An arginine-rich surface asks a binder to accommodate charged and polar side chains while also covering the nonpolar groups between them. This site, on a histidine phosphatase family protein from Rhodobacterales, spread that mixture across helices, loops and a strand.

Target sequence: MEKKQAQDLIARLSYIRPDGAYSSPYLRALDTIRPFCDSAGLDIQTDPDLAERQLKPFDLWLPFDELIHHLRLSFENWDYKMEGGEPLNDTQRRALRGLRKIAQSNFERPIVAAHGNLIATVLGAIDPDFGFEQWRAMKNPHLYALSYQQDQLRGFEDIG

Starting nanobody sequence: QVQLQESGGGLVQAGGSLRLSCTASGRTSSIYEMGWFRQAPGKEREFVATVIWNNGNTDYADSVKGRFTISRDNAKNTVYLQMNSLKPEDTAVYYCAATEAVYLEEPSDADYWGQGTQVTVSS

Modelled complex:
Amino acid sequence: MEKKQAQDLIARLSYIRPDGAYSSPYLRALDTIRPFCDSAGLDIQTDPDLAERQLKPFDLWLPFDELIHHLRLSFENWDYKMEGGEPLNDTQRRALRGLRKIAQSNFERPIVAAHGNLIATVLGAIDPDFGFEQWRAMKNPHLYALSYQQDQLRGFEDIG
Amino acid sequence: QVQLQESGGGLVQAGGSLRLSCTASGRTSSIYEMGWFRQAPGKEREFVATVIWNNGNTDYADSVKGRFTISRDNAKNTVYLQMNSLKPEDTAVYYCAATEAVYLEEPSDADYWGQGTQVTVSS
Repeated sequence: MEKKQAQDLIARLSYIRPDGAYSSPYLRALDTIRPFCDSAGLDIQTDPDLAERQLKPFDLWLPFDELIHHLRLSFENWDYKMEGGEPLNDTQRRALRGLRKIAQSNFERPIVAAHGNLIATVLGAIDPDFGFEQWRAMKNPHLYALSYQQDQLRGFEDIG
Repeated sequence: QVQLQESGGGLVQAGGSLRLSCTASGRTSSIYEMGWFRQAPGKEREFVATVIWNNGNTDYADSVKGRFTISRDNAKNTVYLQMNSLKPEDTAVYYCAATEAVYLEEPSDADYWGQGTQVTVSS
């Protein structure tokens, strides 16, 4: 499963022919694209604006049902946060800021490795119906193409 | 097309408050974000505050954070700018702006502009 998915991702990225690479600073995002970037000779630039939404303090453990409950509340009210956590609206603002910097680069087809909640906040800025159920249905990994025109985010395509 | 109409400008003494309104009419369902820019005499039009229509996410220029609050009323297609603790430096024509795209951070981002309303803050 994982080996076939990793080989499929490398083939898909090779077909797209990206000319730049960006990632969340977290290793799990870096490692998603690192094999391709090493083989393609792309340097990966990290940006803390692309880090996952912090739902709770890092050291707080919660059962899965409680995590899902707080995630659902977050998508119902994007200002909702747990103590020590980050609301989705803050995640969206930094994610959009980080992506605009990338869109303003000289790269024609940059790739960006990021995380589920962060991606959902970006897609939700374009499609108001992109919420909890759409986030929950994301694959790992899942590819989306964002369309920028004249330095504006105009749409997205679900590539799978 | 979308038409934007501002109101609420005027003359106020430093430390005072004003509330601006902007109402959108026409094909308003295409608007994703609305906000305020301002232009002082001899200066370029600059960003003040914005709100994303779908989720209420706001942003502010550093010079107005903590003093200005943007809010929306989706049912009336209206945004408000509550301006508190006004300073003479806030004197400008304030323009409502809207975009059908995601970003509204620079004047070139706006698809629609209002006519502007004068705010004058006396010392």

All structures and effects described here came from a model that predicts structure, and binding was never measured. Residues are numbered sequentially along each chain, without an antibody scheme.

In the starting design, the first lead, the binder's CDR2 loop met target Trp78, Asn89, Gln92, Arg93 and Pro128. Its CDR3 loop covered target helix residues Leu96 and Arg100 and the strand from Gln152 to Arg154.

## Mutant 1

Ala101Ser + Tyr103Phe + Glu105Thr, all in CDR3, was predicted to weaken binding greatly and was discarded. In the current lead, Ala101 rested against the target strand, Tyr103 hydrogen-bonded to target Tyr148 and the Leu96 and Arg100 backbones, and Glu105 formed a salt bridge with target Arg100. The mutant lacked the tyrosine hydroxyl and the glutamate charge, but it could not be placed reliably, leaving the cause unresolved.

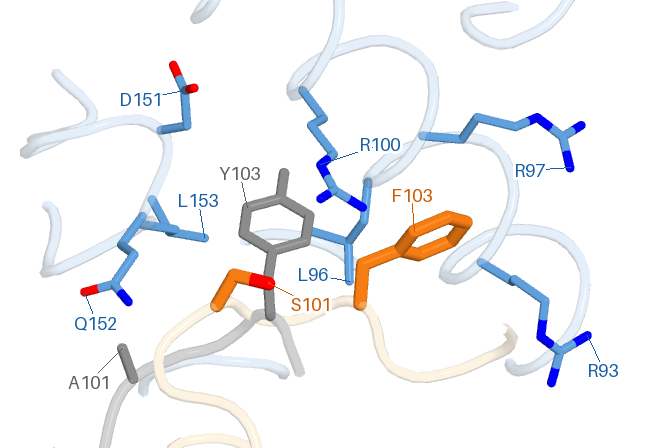
Tyr103Phe and Ala101Ser near target Leu96, Arg100 and Gln152, with old side chains gray, new ones orange and target residues blue. Each close-up shows one of several predicted models, with close polar atoms joined by dashes; only those that persist from model to model count as bonds in the text.

## Mutant 2

Tyr103Phe + Glu105Ser + Asp111Ser also weakened predicted binding greatly. It removed the same hydroxyl and charge, plus a CDR3 carboxylate that grazed target Arg154. Losing acids beside arginines may have been costly, although no dependable complex emerged to show this.

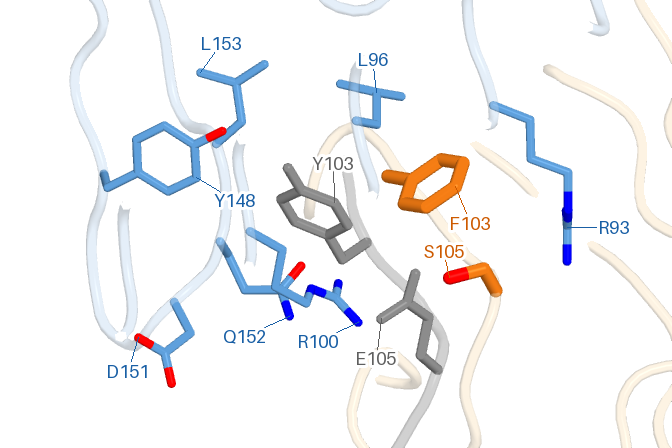
Tyr103Phe and Glu105Ser with target Leu96, Arg100 and Tyr148.

## Mutant 3

Asn55Arg + Asn57Gly + Tyr103Phe left predicted binding about unchanged and was not adopted. In CDR2, Arg55 stayed against target Trp78 and traded side-chain hydrogen bonds with Asn89 and Gln92 for bonds to the target backbone at Gly124 and Pro128. Gly57 kept only a backbone bond to target Arg93 from the asparagine's network. Phe103 lost the hydroxyl's bonds but still lay against target Leu96 and Arg100, while the binder's Glu105 switched its salt bridge to target Arg97. The gains may have offset the losses.

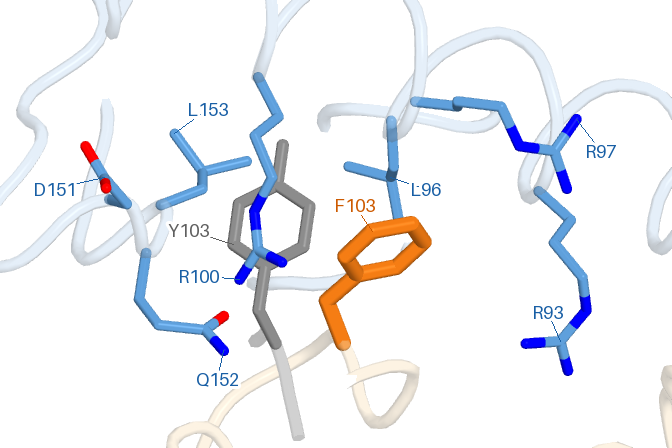
Tyr103Phe among target Leu96, Arg97 and Arg100.

## Mutant 4

Asn57Gly + Val102Asp was predicted to weaken binding severely. Val102 in CDR3 had contacted target Leu96 and Leu153, and the mutant's position was uncertain. Because Gly57 had been tolerated in mutant 3, the likelier cause was a carboxylate forced to shed water between leucines.

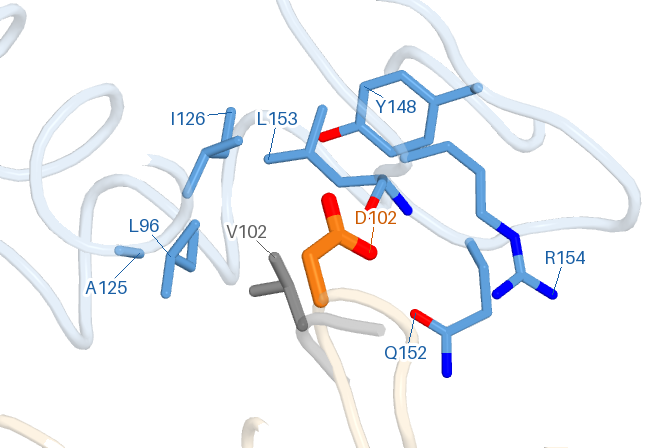
Val102Asp, overlaid on the earlier design's pose, near target Leu96 and Leu153.

## Mutant 5

The CDR2 pair Asn54Met + Thr58Asp weakened predicted binding. Asn54 had leaned on target Pro128, and Thr58 had only brushed target Arg93. Without a trustworthy placement, the loss of the amide could not be separated from the added charge.

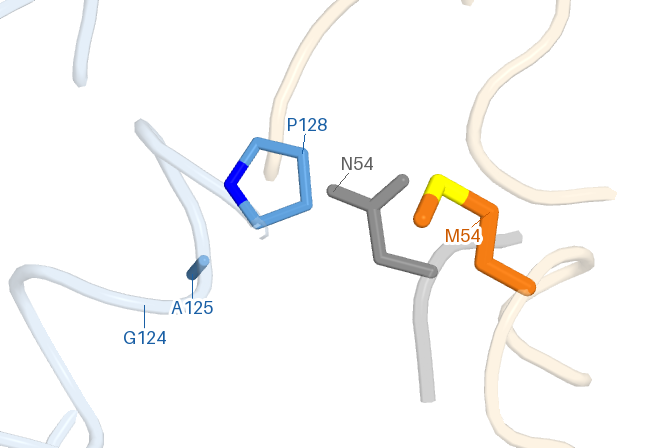
Asn54Met beside target Gly124, Ala125 and Pro128.

## Mutant 6

With Asn54Ser + Tyr103Phe, binding was predicted to weaken sharply. The changes shortened the side chain beside target Pro128 and again deleted the hydroxyl bonded to the target helix. The model settled on no clear arrangement, and Phe103 may have lacked the compensation available in mutant 3.

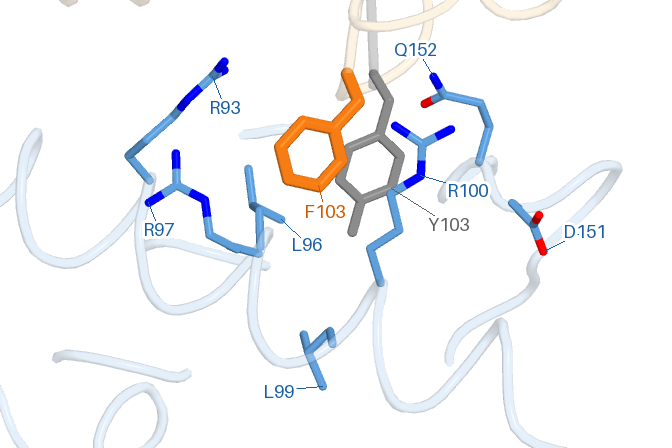
Tyr103Phe near target Leu96, Leu99 and Arg100.

## Mutant 7

Asp59Glu + Tyr103Glu greatly weakened modelled binding. Asp59 in CDR2 had lain against target Arg93, and Tyr103 against target Leu96, Arg100, Tyr148 and the strand. The new contacts were indeterminate, but glutamate probably replaced an aromatic ring poorly, even with an arginine nearby.

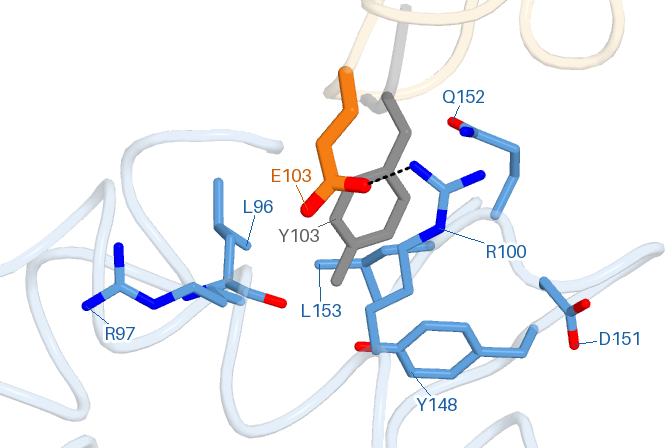
Tyr103Glu with target Leu96, Arg100 and Tyr148.

## Mutant 8

Asp59His + Tyr103Asp was likewise predicted to weaken binding greatly. It removed the acid beside target Arg93 and put a still shorter one in place of the ring. No reliable complex resulted, consistent with a need for nonpolar bulk at binder position 103, though neither change was tested alone.

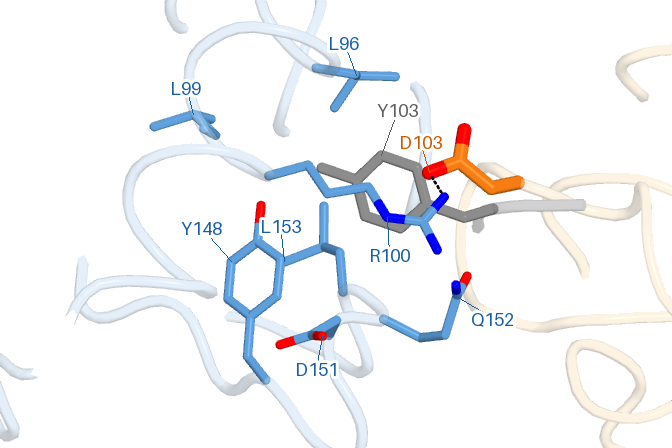
Tyr103Asp with target Leu96, Tyr148 and Leu153.

## Mutant 9

Ile52Gly + Asn54His + Ala101Tyr weakened predicted binding by a wide margin, so the starting design remained the current lead. Ile52 had skimmed target Gln92 and Leu96, Asn54 had met target Pro128, and Ala101 had fitted against target Gln152 and Arg154. Tyrosine may have crowded the strand, but the structure was too uncertain to tell.

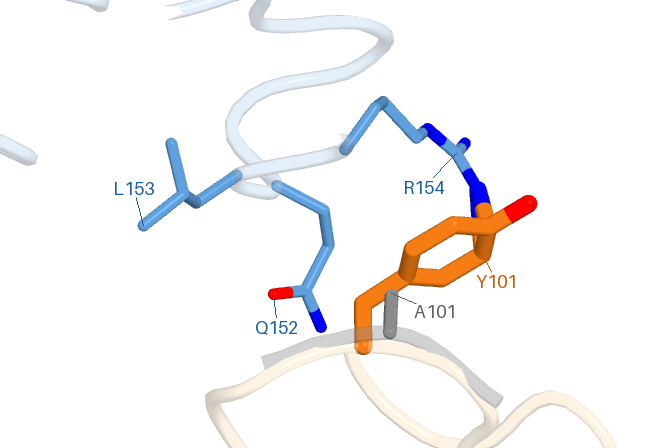
Ala101Tyr beside target Gln152, Leu153 and Arg154.

## Mutant 10

Tyr32Lys + Ala101Ser was predicted to strengthen binding greatly and became the current lead. In CDR1, Lys32 settled against target Ile126, which the tyrosine had scarcely reached. Ser101 kept alanine's contacts and added hydrogen bonds to target Gln152 and the Leu153 backbone, suggesting that a small hydroxyl suited this strand.

Elsewhere, Ile52 met target Ala125 and Asn54 bonded to the target Gly124 and Ala125 backbones, while Val102 and Tyr103 lost backbone bonds to target Gln152. Neither change could be credited alone, and Ser101 had not been enough in mutant 1.

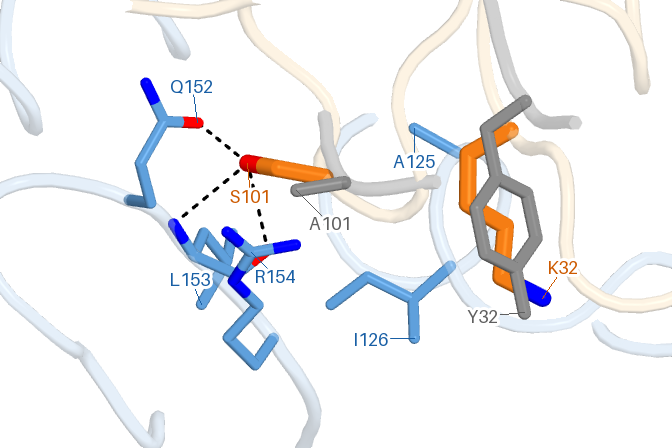
Ala101Ser and Tyr32Lys with target Ile126, Gln152 and Leu153.

## Mutant 11

Asp59Asn + Asp109Ala strongly weakened predicted binding and was set aside. Asn59 preserved the contact with target Arg93, but Ala109 in CDR3 lost the salt bridge to target Arg100. Tyr103 also lost its bonds to the target helix backbone, and Asn54 its bond to target Gly124. Relief of the repulsion from target Asp151, and a new bridge from binder Glu106 to target Arg100, apparently did not compensate.

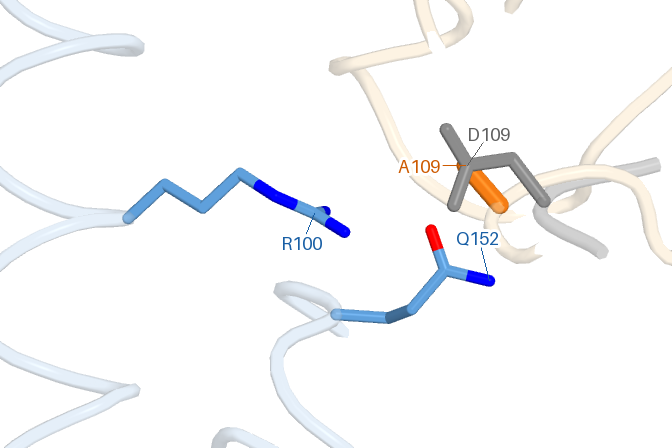
Asp109Ala near target Arg100 and Gln152.

## Mutant 12

Gly56Ile + Ser101Leu + Tyr103Arg was predicted to weaken binding severely. Gly56 had made only glancing contact with target Asn89. Leucine could not reproduce serine's side-chain hydrogen bonding, and arginine would bring positive charge toward target Arg100. These remained plausible explanations only, as the mutant had no well-defined placement.

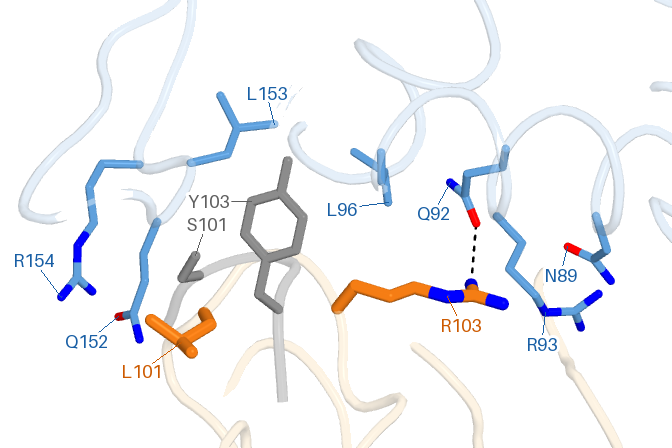
Tyr103Arg and Ser101Leu with target Arg93, Leu96 and Gln152.

## Mutant 13

Gly56Tyr + Glu106Arg strengthened predicted binding, and both changes were carried forward. Glu106 in CDR3 had no lasting partner, whereas Arg106 formed a salt bridge with target Asp151, which seemingly outweighed its closeness to target Arg100. Tyr56 remained at the fringe of target Asn89, although the binder's neighbouring Asn55 gained a backbone bond to that residue, so either change may have contributed.

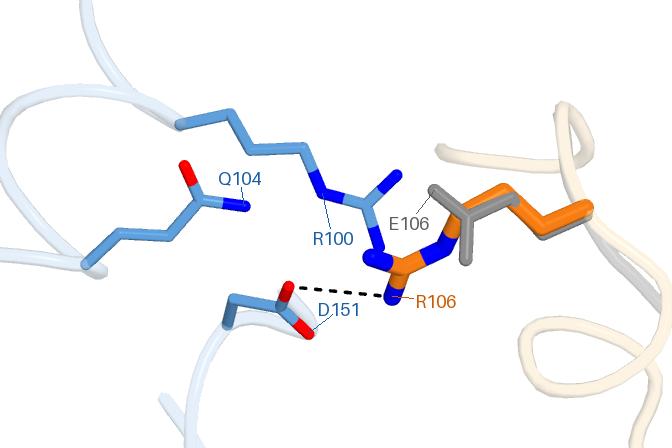
Glu106Arg with target Arg100, Gln104 and Asp151.

## Mutant 14

The CDR3 combination Glu100Asp + Glu105Thr + Ser108Lys was predicted to strengthen binding and replaced the current lead. Thr105 hydrogen-bonded to target Arg100 in place of the salt bridge. Lys108 lightly touched target Asp151 and Gln152, where serine had made no steady contact, perhaps adding a favorable charge. Asp100 stayed marginal to target Arg154.

In CDR2, Asn55 exchanged side-chain bonds with target Asn89 and Gln92 for one with Trp78, Asn57 gained a bond to target Asn89, and Asp59 came against target Arg93. The contacts did not single out one cause.

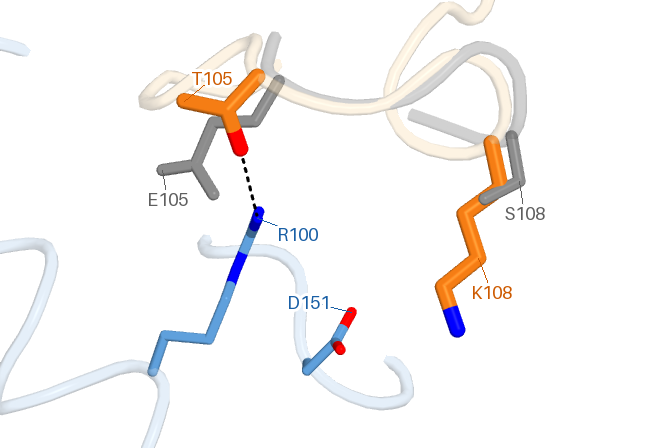
Glu105Thr and Ser108Lys near target Arg100 and Asp151.

## Mutant 15

Asn57Pro + Asp100Glu greatly weakened predicted binding. Asn57 had hydrogen-bonded to target Asn89, Gln92 and Arg93. Proline, which has no hydrogen-bond donor, merely rested on the first two, and the binder's Asn55 lost its hold on target Trp78 and Asn89. Since binder position 100 remained peripheral, disruption of CDR2 was the probable cause.

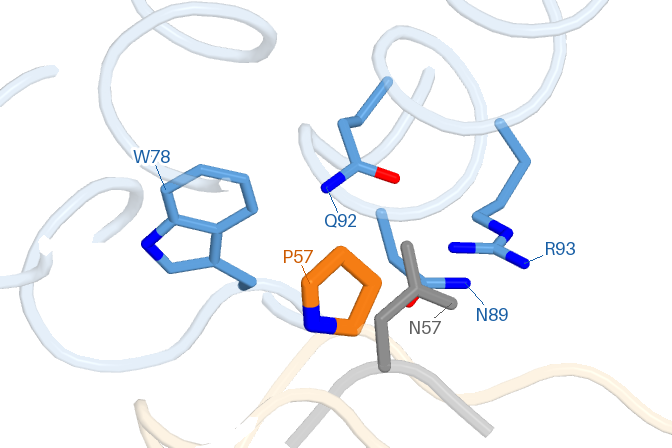
Asn57Pro with target Trp78, Asn89, Gln92 and Arg93.

## Mutant 16

For Asn55Met + Thr105Ala, the model predicted much weaker binding. The changes removed the polar groups that had bonded to target Trp78 and Arg100, respectively. Either loss could have mattered, and the mutant could not be positioned with any certainty.

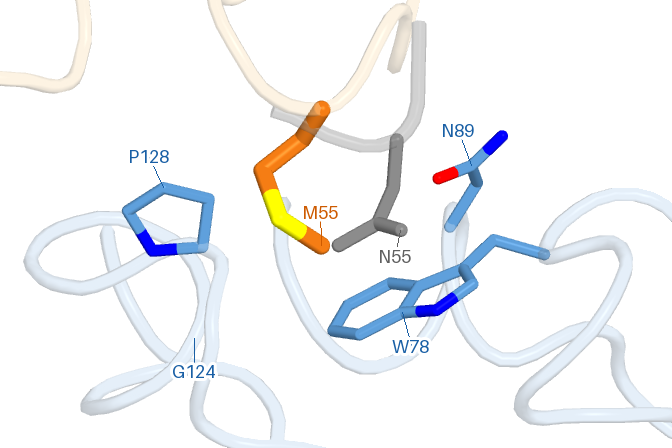
Asn55Met near target Trp78, Asn89 and Pro128.

## Mutant 17

Asn57Phe + Ser101Ala was predicted to weaken binding greatly and was not kept. Phe57 covered target Asn89, Gln92 and Arg93 without hydrogen-bonding to them, and Asn55 lost its bonds to target Trp78 and Asn89. Ala101 gave up serine's bond to the target Leu153 backbone. New backbone bonds, from Thr58 to target Arg93 and from Val102 to target Leu153, appeared insufficient to replace these.

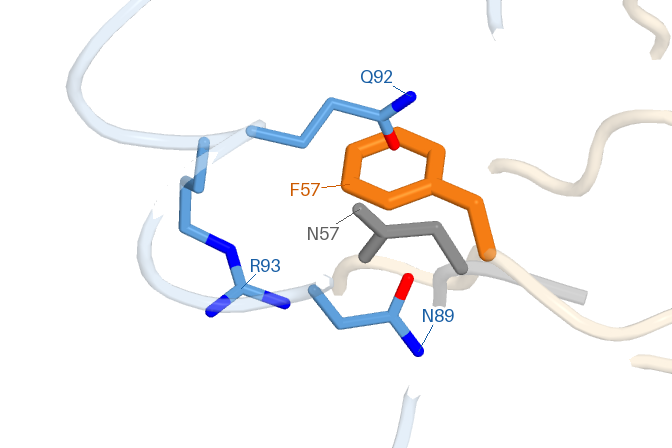
Asn57Phe beside target Asn89, Gln92 and Arg93.

## The resulting design

Mutant 14 was the best design overall, with far stronger predicted binding than the start. It carried Tyr32Lys + Gly56Tyr + Glu100Asp + Ala101Ser + Glu105Thr + Glu106Arg + Ser108Lys, and its interface was modelled with confidence.

Final sequence: QVQLQESGGGLVQAGGSLRLSCTASGRTSSIKEMGWFRQAPGKEREFVATVIWNNYNTDYADSVKGRFTISRDNAKNTVYLQMNSLKPEDTAVYYCAATDSVYLTRPKDADYWGQGTQVTVSS

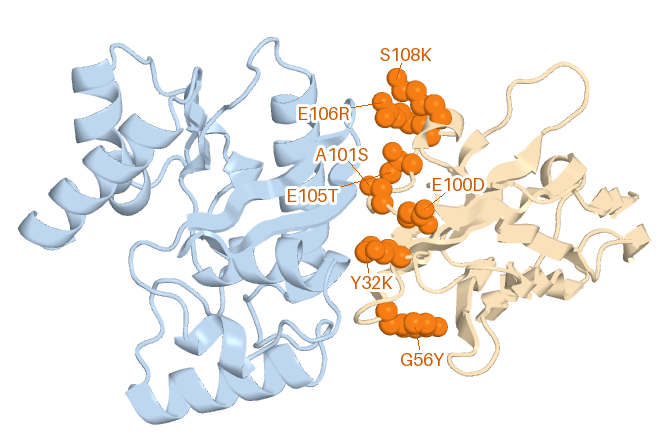
The whole final complex, with the target pale blue, the binder pale orange and side chains that differ from the start as orange spheres.

## What the predictions favored

The predictions favored a polar CDR2: Asn54 bonded to the target backbone at Gly124 and Ala125, Asn55 to target Trp78, and Asn57 to target Asn89, Gln92 and Arg93. In CDR3, they favored nonpolar Val102 and an aromatic residue at 103, preferably tyrosine, over target Leu96. Small, polar Ser101 met the target strand, and Lys32, introduced with it, lay on target Ile126.

Around this core, the favored charges matched individual partners. Binder Asp109 and Asp111 paired with target Arg100 and Arg154, binder Arg106 paired with target Asp151, and neutral Thr105 sufficed beside target Arg100.

The changes to avoid, all inferred from combined mutants, were charge at binder positions 102 or 103, bulk at 101, loss of the acid at 109, and replacement of the CDR2 amides by methionine, proline or phenylalanine.